The target is the beta-hydroxyacyl-ACP dehydratase from Bacteria, possibly one domain of it, and the binder is a minibinder of 79 residues.

Target sequence: MSAHLALQSGNADPVDVRRIDVKSLIPHREPFLLVDALGAYLPGESLDAVKAVSRAEPWFQGHFPDFPVMPGVLVTEALAQTCAMFMALEARRAASPPDPDDIYILLRTEVRNTRPVFPGTLLQLRVDVDERLGEFVHFKVLASQGGKSCVRGRLTVGKASKSKLEQ
Starting binder, the first baseline: MKKELKELFISLIENLFKKYGVSPKSAKKLIKIVKKILKILDEQRVELLILRFKHMAEKLPPNATEKDIRNFVFSVLQI

Here is the predicted structure of the unmutated complex.
């Protein structure tokens, strides 16, 4: 682990972000903050994260009483939050401060739910930059439990201007 | 039919503006922004925005200012 940090001064290697408070990266808060900790961060490329999935989370009361399953739309939201955290980490490494007029919007979700997500264990979250095309960033995303894919697909993020949206 | 989710989301935002006394001029501008963004989002994303709105709105203080409400709307809309 320490060797990766030392190599970073001359190379594009993984950066240890496990100590970063995820609340410093995005404005979401409990119960709708769906990422508990960060893992490996490869600048420009990818971010790993994890969510502890607990029966105590409010959606399990109704989804479903005898068969608790994390709703697929919330798994997709956890992946979107991981993308937002990746972008916040990228902004911290940029030479110039982020423009406060910029807003990043999730424009498209193209995902498949391949396995149910159960409470009582960790949900592994992985996002990779697939393409950067002008004001768009395309992410390949994967959520898994026990090494098995639960949700996979693509998220498209667009950059917009708050001041131009107001006109 | 499918625009029912978009209309529900707009209604939730309008009720928030009434609750916090957002000026009609500012409310009209913010609703215009929301409508522009909703036009380009798929319906699964709109459902998620409704859930996000409901959970995040509970955290708004009772003395939130108009600026706070504007910032809240953008926080709901962003990734």
């Amino acid at each position: 682990m320490s060797a990766h940090l030392a190599l970073q001064s001359g190379n594009a290697d993984p950066v240890d972000v496990r100590r970063i408070d995820v609340k410093s990266l995005i404005p979401h808060r409990e119960p709708f903050l769906l990422v508990d900790a960060l893992g490996a961060y490869l600048p420009g490329e990818s971010l790993d994260a994890v969510k502890a999935v607990s029966r105590a989370e409010p959606w399990f009361q109704g989804h479903f009483p005898d068969f608790p399953v994390m709703p697929g739309v919330l798994v997709t939201e956890a992946l979107a939050q991981t993308c937002a955290m990746f972008m916040a980490l990228e902004a911290r490494r940029a030479a110039s401060p982020p423009d406060p007029d910029d807003i990043y919007i999730l424009l498209r979700t193209e995902v498949r739910n391949t396995r149910p997500v159960f409470p009582g264990t960790l949900l592994q979250l992985r996002v990779d930059v697939d393409e950067r095309l002008g004001e768009f960033v395309h992410f390949k995303v994967l959520a898994s439990q026990g090494g098995k894919s639960c949700v996979r697909g693509r998220l498209t993020v667009g950059k917009a201007s708050k001041s131009k949206l107001e006109q | 039919m499918k625009k029912e989710l978009k209309e529900l989301f707009i209604s939730l935002i309008e009720n928030l503006f009434k609750k916090y006394g957002v000026s009609p001029k500012s409310a009209k501008k913010l609703i215009k922004i929301v409508k522009k963004i909703l036009k380009i989002l798929d319906e699964q994303r709109v459902e998620l925005l409704i859930l996000r709105f409901k959970h995040m709105a509970e955290k708004l203080p009772p003395n939130a200012t108009e600026k706070d409400i504007r910032n809240f709307v953008f926080s709901v809309l962003q990734i």

Nothing here was measured in the lab: the structures and the effects on binding are all computed predictions.

The first step was L48K. L48 sits on the binder's helix 3, where the leucine packed against E77 on a target helix. Entry — L48K, binder against the target: predicted to be a large regression from the baseline, which therefore stayed as it was. The model could not place K48 at the interface with any confidence. Opposite charges might have been expected to pair lysine with the target's E77, but that attraction evidently did not make up for losing the leucine. The likely reason is that this spot favors a nonpolar side chain.

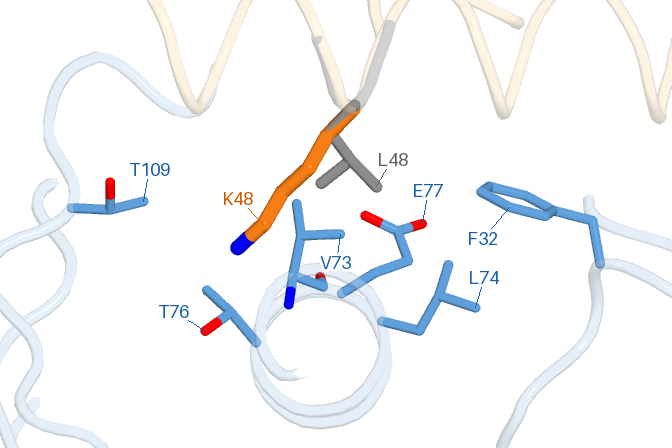
L48K, modelled on the earlier design's pose, with the old side chain in gray, the new one in orange and target residues including V73, L74 and E77 in blue. Only one of the repeated predictions is pictured each time, with dashes for its possible hydrogen bonds; the text follows the consensus of the predictions, so the two can differ.

The next step joined two edits, I33V/R52K. On helix 2, I33 packed on L165 and E166 of the target. On helix 3, R52 packed on the target's H28 and formed a salt bridge with its E77. Against the baseline, I33V/R52K was predicted to leave a far better binder, and the pair became the new baseline. V33 kept both of its predecessor's contacts. K52 gave up the salt bridge, but hydrogen-bonded to H28 and packed on H28 and F32. Elsewhere, the binder's K29 now packed on E166, K36 on L165, and Q44 hydrogen-bonded to T109. The two edits were never tried apart, so the gain can't be assigned to either.

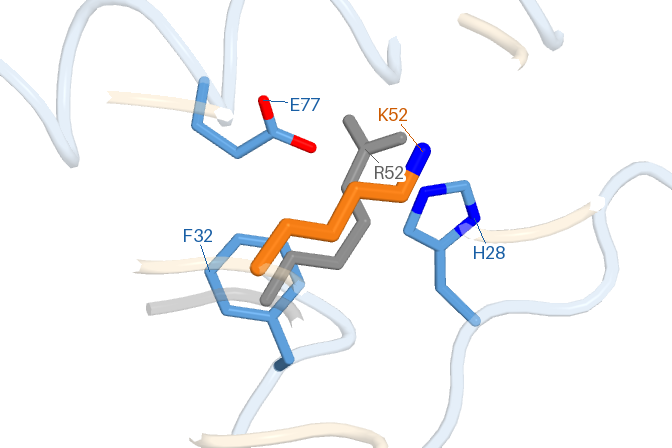
R52K, shown with the target's H28, F32 and E77.

R45Y came next, also on helix 3. In the current baseline, R45 packed on L106, in a target strand. As a result of R45Y, predicted affinity toward the target was lost, and by a large margin, so the edit was dropped. Y45 still packed on L106 and added a hydrogen bond to the target's E77, while the binder's L41 lost its packing on L107. The new hydrogen bond clearly didn't rescue the design. Tyrosine's bulk is a plausible culprit.

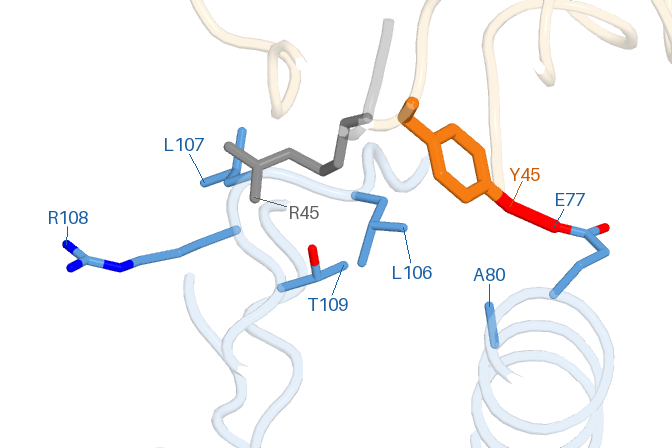
R45Y, with target residues including E77, L106 and L107.

Q78L moved to the loop at the binder's C-terminal end, where Q78 packed on the target's I103. Bottom line on Q78L: much poorer predicted binding, and the baseline was kept. L78 had no reliably modelled position. A leucine beside an isoleucine looks reasonable on polarity alone, so the contacts don't explain this result.

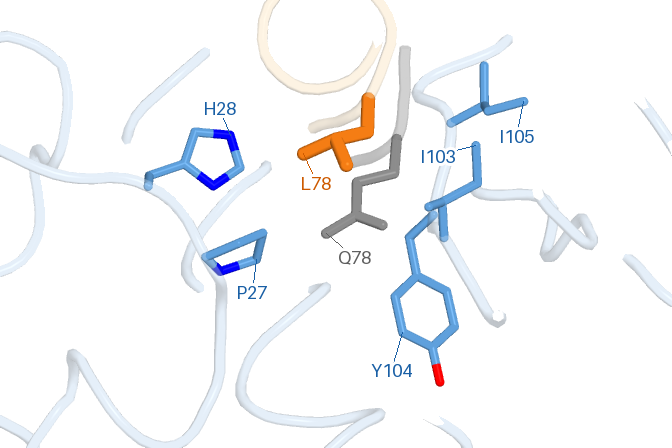
Q78L, with target residues including I103, Y104 and H28.

K29Q was on helix 2, where K29 packed on E166, near the end of the target chain. Effect on predicted affinity, K29Q: none to speak of, and the baseline was not changed. Q29 made only marginal contact with E166. Glutamine can't offer the positive charge that lysine held near this acidic residue, so the flat result suggests that the contact contributed little.

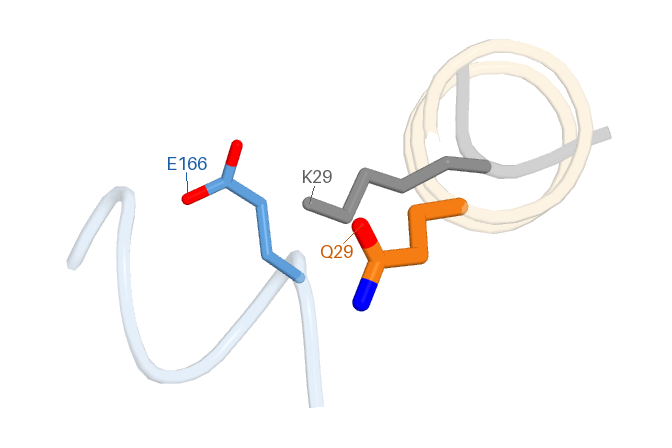
K29Q beside the target's E166.

K59R changed the far end of helix 3. There the K59 side chain hydrogen-bonded to the backbone of E30, in a target loop. Once K59R was introduced, the binder was predicted to be neither tighter nor weaker, and K59 stayed in the baseline. R59 packed on the target's R29, which put two positive charges close together. One positive side chain had simply replaced another, which probably accounts for the small effect.

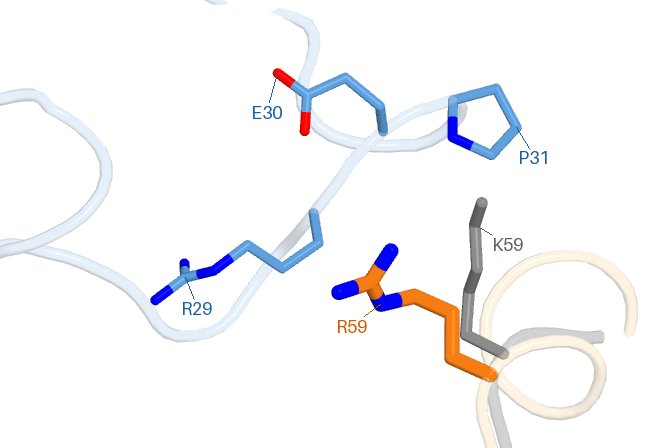
K59R, with the target's R29, E30 and P31.

R45K returned to helix 3, where R45 still packed on the target's L106. Entry — R45K, binder against the target: no real change from the baseline predicted, so the edit was not carried forward. K45 kept the L106 packing and gained a salt bridge with the target's E77. Nearby, the binder's D42 made a backbone-to-backbone hydrogen bond with L106 and packed on L107 and R108, while L41 lost its packing on L107. An added charge pair with E77 seems to be worth little at this position.

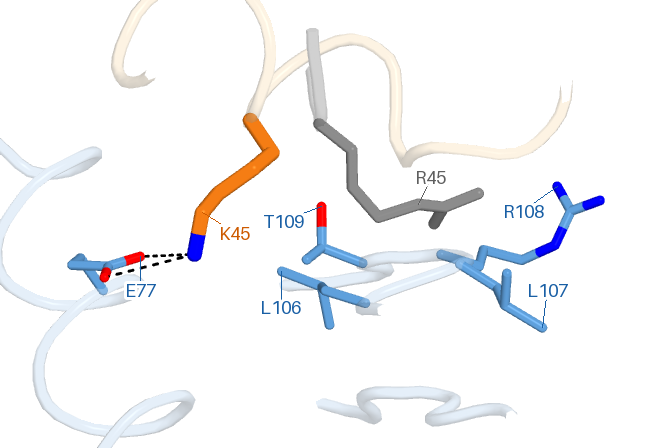
R45K, with target residues including E77, L106 and R108.

R45A trimmed the same side chain down to a methyl group, again starting from an arginine packed on the target's L106. Against the baseline, R45A was predicted to leave a better binder, and it was carried forward. A45 still packed on L106. The binder's D42 gained a backbone-to-backbone hydrogen bond with L107 and packing on R108, and Q44 now packed on T109, while K52 lost its hydrogen bond to H28. Taken with the other two edits here, this suggests that a small, uncharged side chain suits the surface around L106.

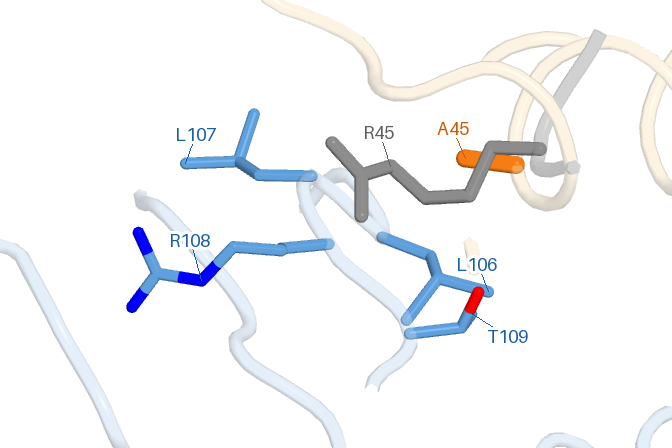
R45A, with the target's L106, L107, R108 and T109.

Q44Y/F74E combined two distant edits. At the start of helix 3, Q44 hydrogen-bonded to the target's T109 and packed on it. On helix 4, F74 packed on I103, K162 and E166. As a result of Q44Y/F74E, predicted affinity was lost, again by a large margin, and the baseline held. Neither new side chain was confidently placed. Glutamate would bring a negative charge near the target's E166 in place of a nonpolar ring, which may have hurt, but the pair doesn't show which edit did the damage.

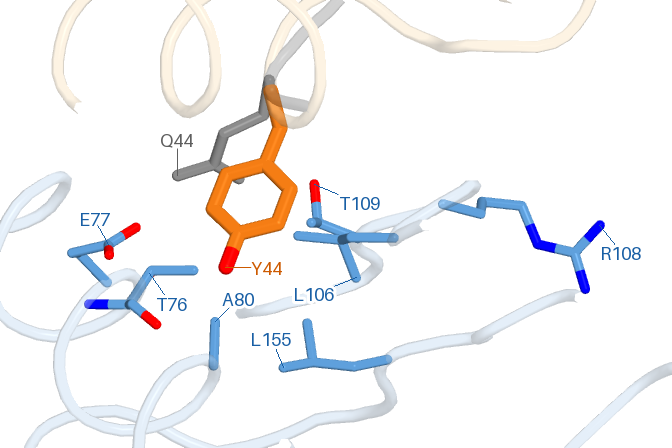
Q44Y, modelled on the earlier design's pose, with target residues including T76, E77 and T109.

Q44I tested position 44 by itself, with Q44 still hydrogen-bonded to the target's T109 and packed on it. Bottom line on Q44I: predicted binding about the same, so Q44 remained in the baseline. I44 kept the packing on T109 but not the hydrogen bond, and the binder's E47 no longer packed on V73. Isoleucine's nonpolar contact may roughly offset the lost polar one.

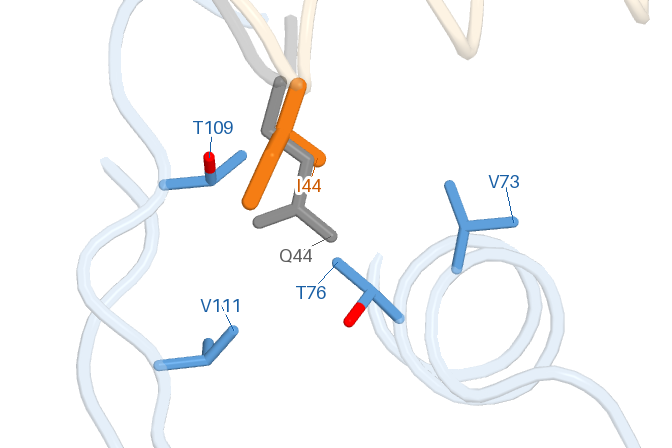
Q44I, with the target's V73, T76, T109 and V111.

L41V was in the loop between helices 2 and 3, where L41 packed on L107, in a target strand. Effect on predicted affinity, L41V: beneficial, and V41 joined the baseline. V41 packed on L107 just as the leucine had, and no other contact was seen to change. The smaller side chain may fit better here, but the contacts themselves don't account for the gain.

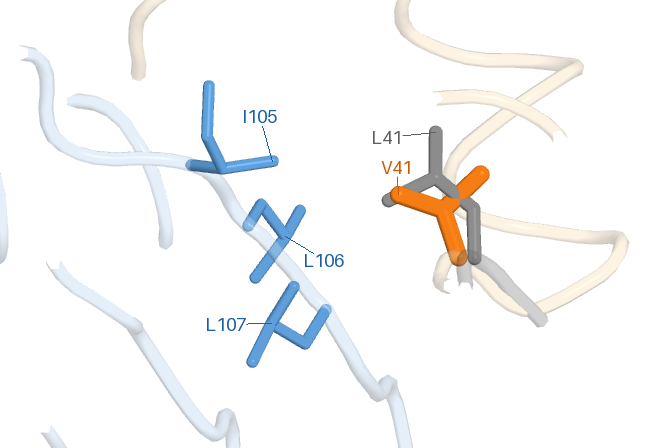
L41V, with the target's I105, L106 and L107.

L48H went back to the leucine on helix 3 that packed on the target's E77. Once L48H was introduced, the binder was predicted to be weaker, and the baseline stayed put. H48 made more contacts than the leucine: it packed on V73, T76, E77 and L106 and hydrogen-bonded to E77. The binder's L51 also gained packing on L74, though D42 lost its side-chain hydrogen bond to T109. More contacts did not mean a better prediction. Like lysine before it, histidine is more polar than leucine, which is the likeliest common thread.

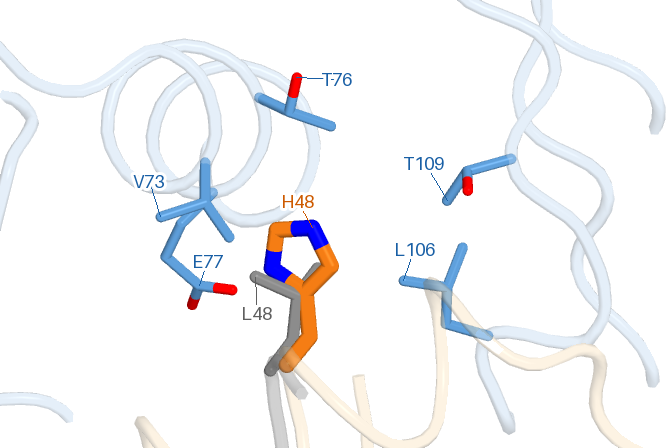
L48H, with target residues including V73, T76, E77 and L106.

D42E lengthened an acidic side chain in the loop before helix 3. D42 had a backbone-to-backbone hydrogen bond with the target's L107, packed on R108, and used its side chain to hydrogen-bond to T109, at both its backbone and its side chain. Entry — D42E, binder against the target: predicted to be level with the baseline, which kept D42. E42 retained the L107 bond and the R108 packing, and exchanged the T109 bonds for a salt bridge with R108. L51 gained packing on L74, while V41 lost L107 and Q44 lost its packing on T109. The new charge pair probably balanced what was given up.

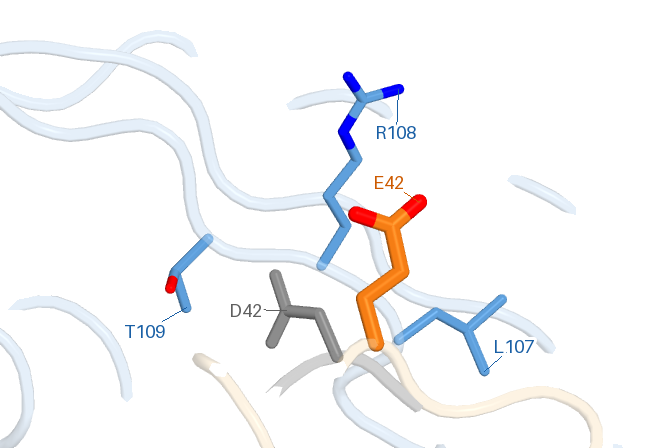
D42E, with the target's L107, R108 and T109.

K59L came back to the end of helix 3, where in the current baseline K59 made only slight contact with the target's R29 and E30. Against the baseline, K59L was predicted to leave a better binder, and it was carried forward. L59 packed on R29. Leucine takes away a positive charge facing the target's own positive R29, something the earlier arginine edit did not do, and that is a likely reason for the gain.

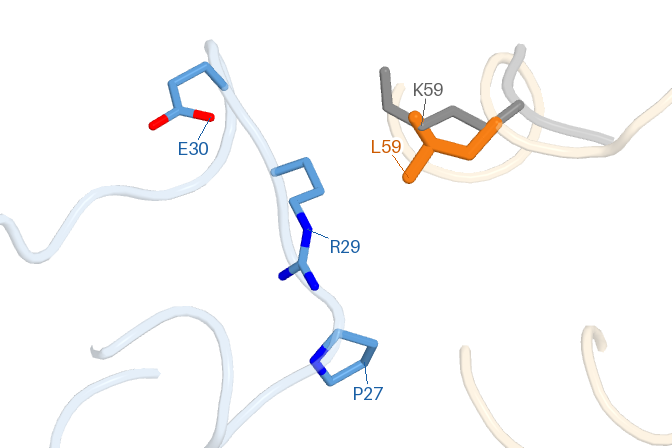
K59L, with the target's P27, R29 and E30.

I79V shortened the binder's last residue. I79 packed on A80, A84, Y104, L106 and V157 of the target, and shared a backbone-to-backbone hydrogen bond with Y104. As a result of I79V, predicted affinity was lost by a large margin, and I79 was kept. V79 held the hydrogen bond but packed only on A80 and Y104. K52 moved from H28 to E77, forming a salt bridge there, while A45 lost L106 and L51 lost F32. The smaller side chain probably fills this nonpolar site less well.

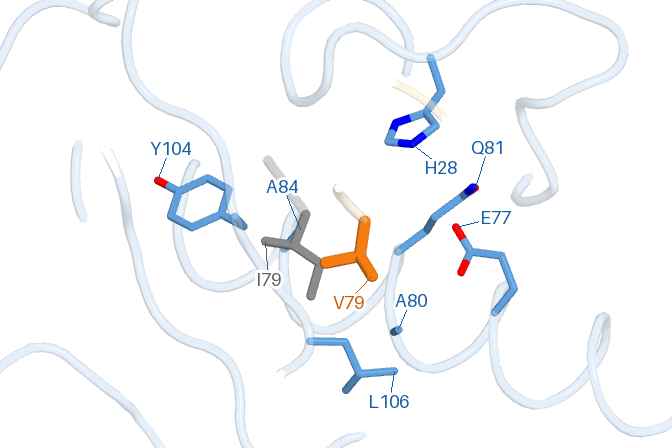
I79V, with target residues including A80, A84, Y104 and L106.

The best design overall was therefore the baseline after K59L. It carries I33V, L41V, R45A, R52K and K59L, and is predicted to bind far better than the starting design.

Final binder: MKKELKELFISLIENLFKKYGVSPKSAKKLIKVVKKILKIVDEQAVELLILKFKHMAELLPPNATEKDIRNFVFSVLQI

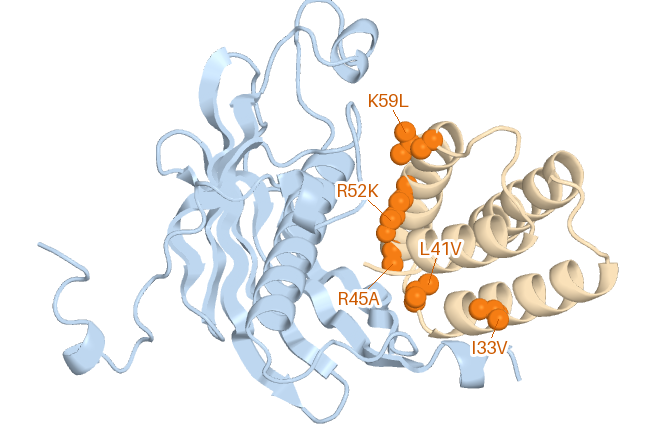
The whole final complex, with the target in pale blue, the binder in pale orange and the side chains that differ from the start as orange spheres.

Overall, the predictions favor a mostly nonpolar binder surface with a few well-placed polar contacts. I79 is the clearest anchor: it wants its full isoleucine bulk against A80, A84, Y104, L106 and V157. Position 48 should stay leucine, since both polar replacements were predicted to be worse, even next to the acidic E77. Position 45, over L106, favors small alanine; lysine only matched arginine, and tyrosine is best avoided. Valine is favored at 41, against L107, and leucine at 59, where it packs on R29 without adding another positive charge. Q78 is better left alone, though the reason is unclear. Positions 29, 42 and 44 tolerated the single edits tried. V33 and K52 are favored as a pair, with their shares unknown, and Q44Y with F74E is a pair to avoid, with the blame equally unsettled. New hydrogen bonds or salt bridges to E77 did not by themselves predict a better binder.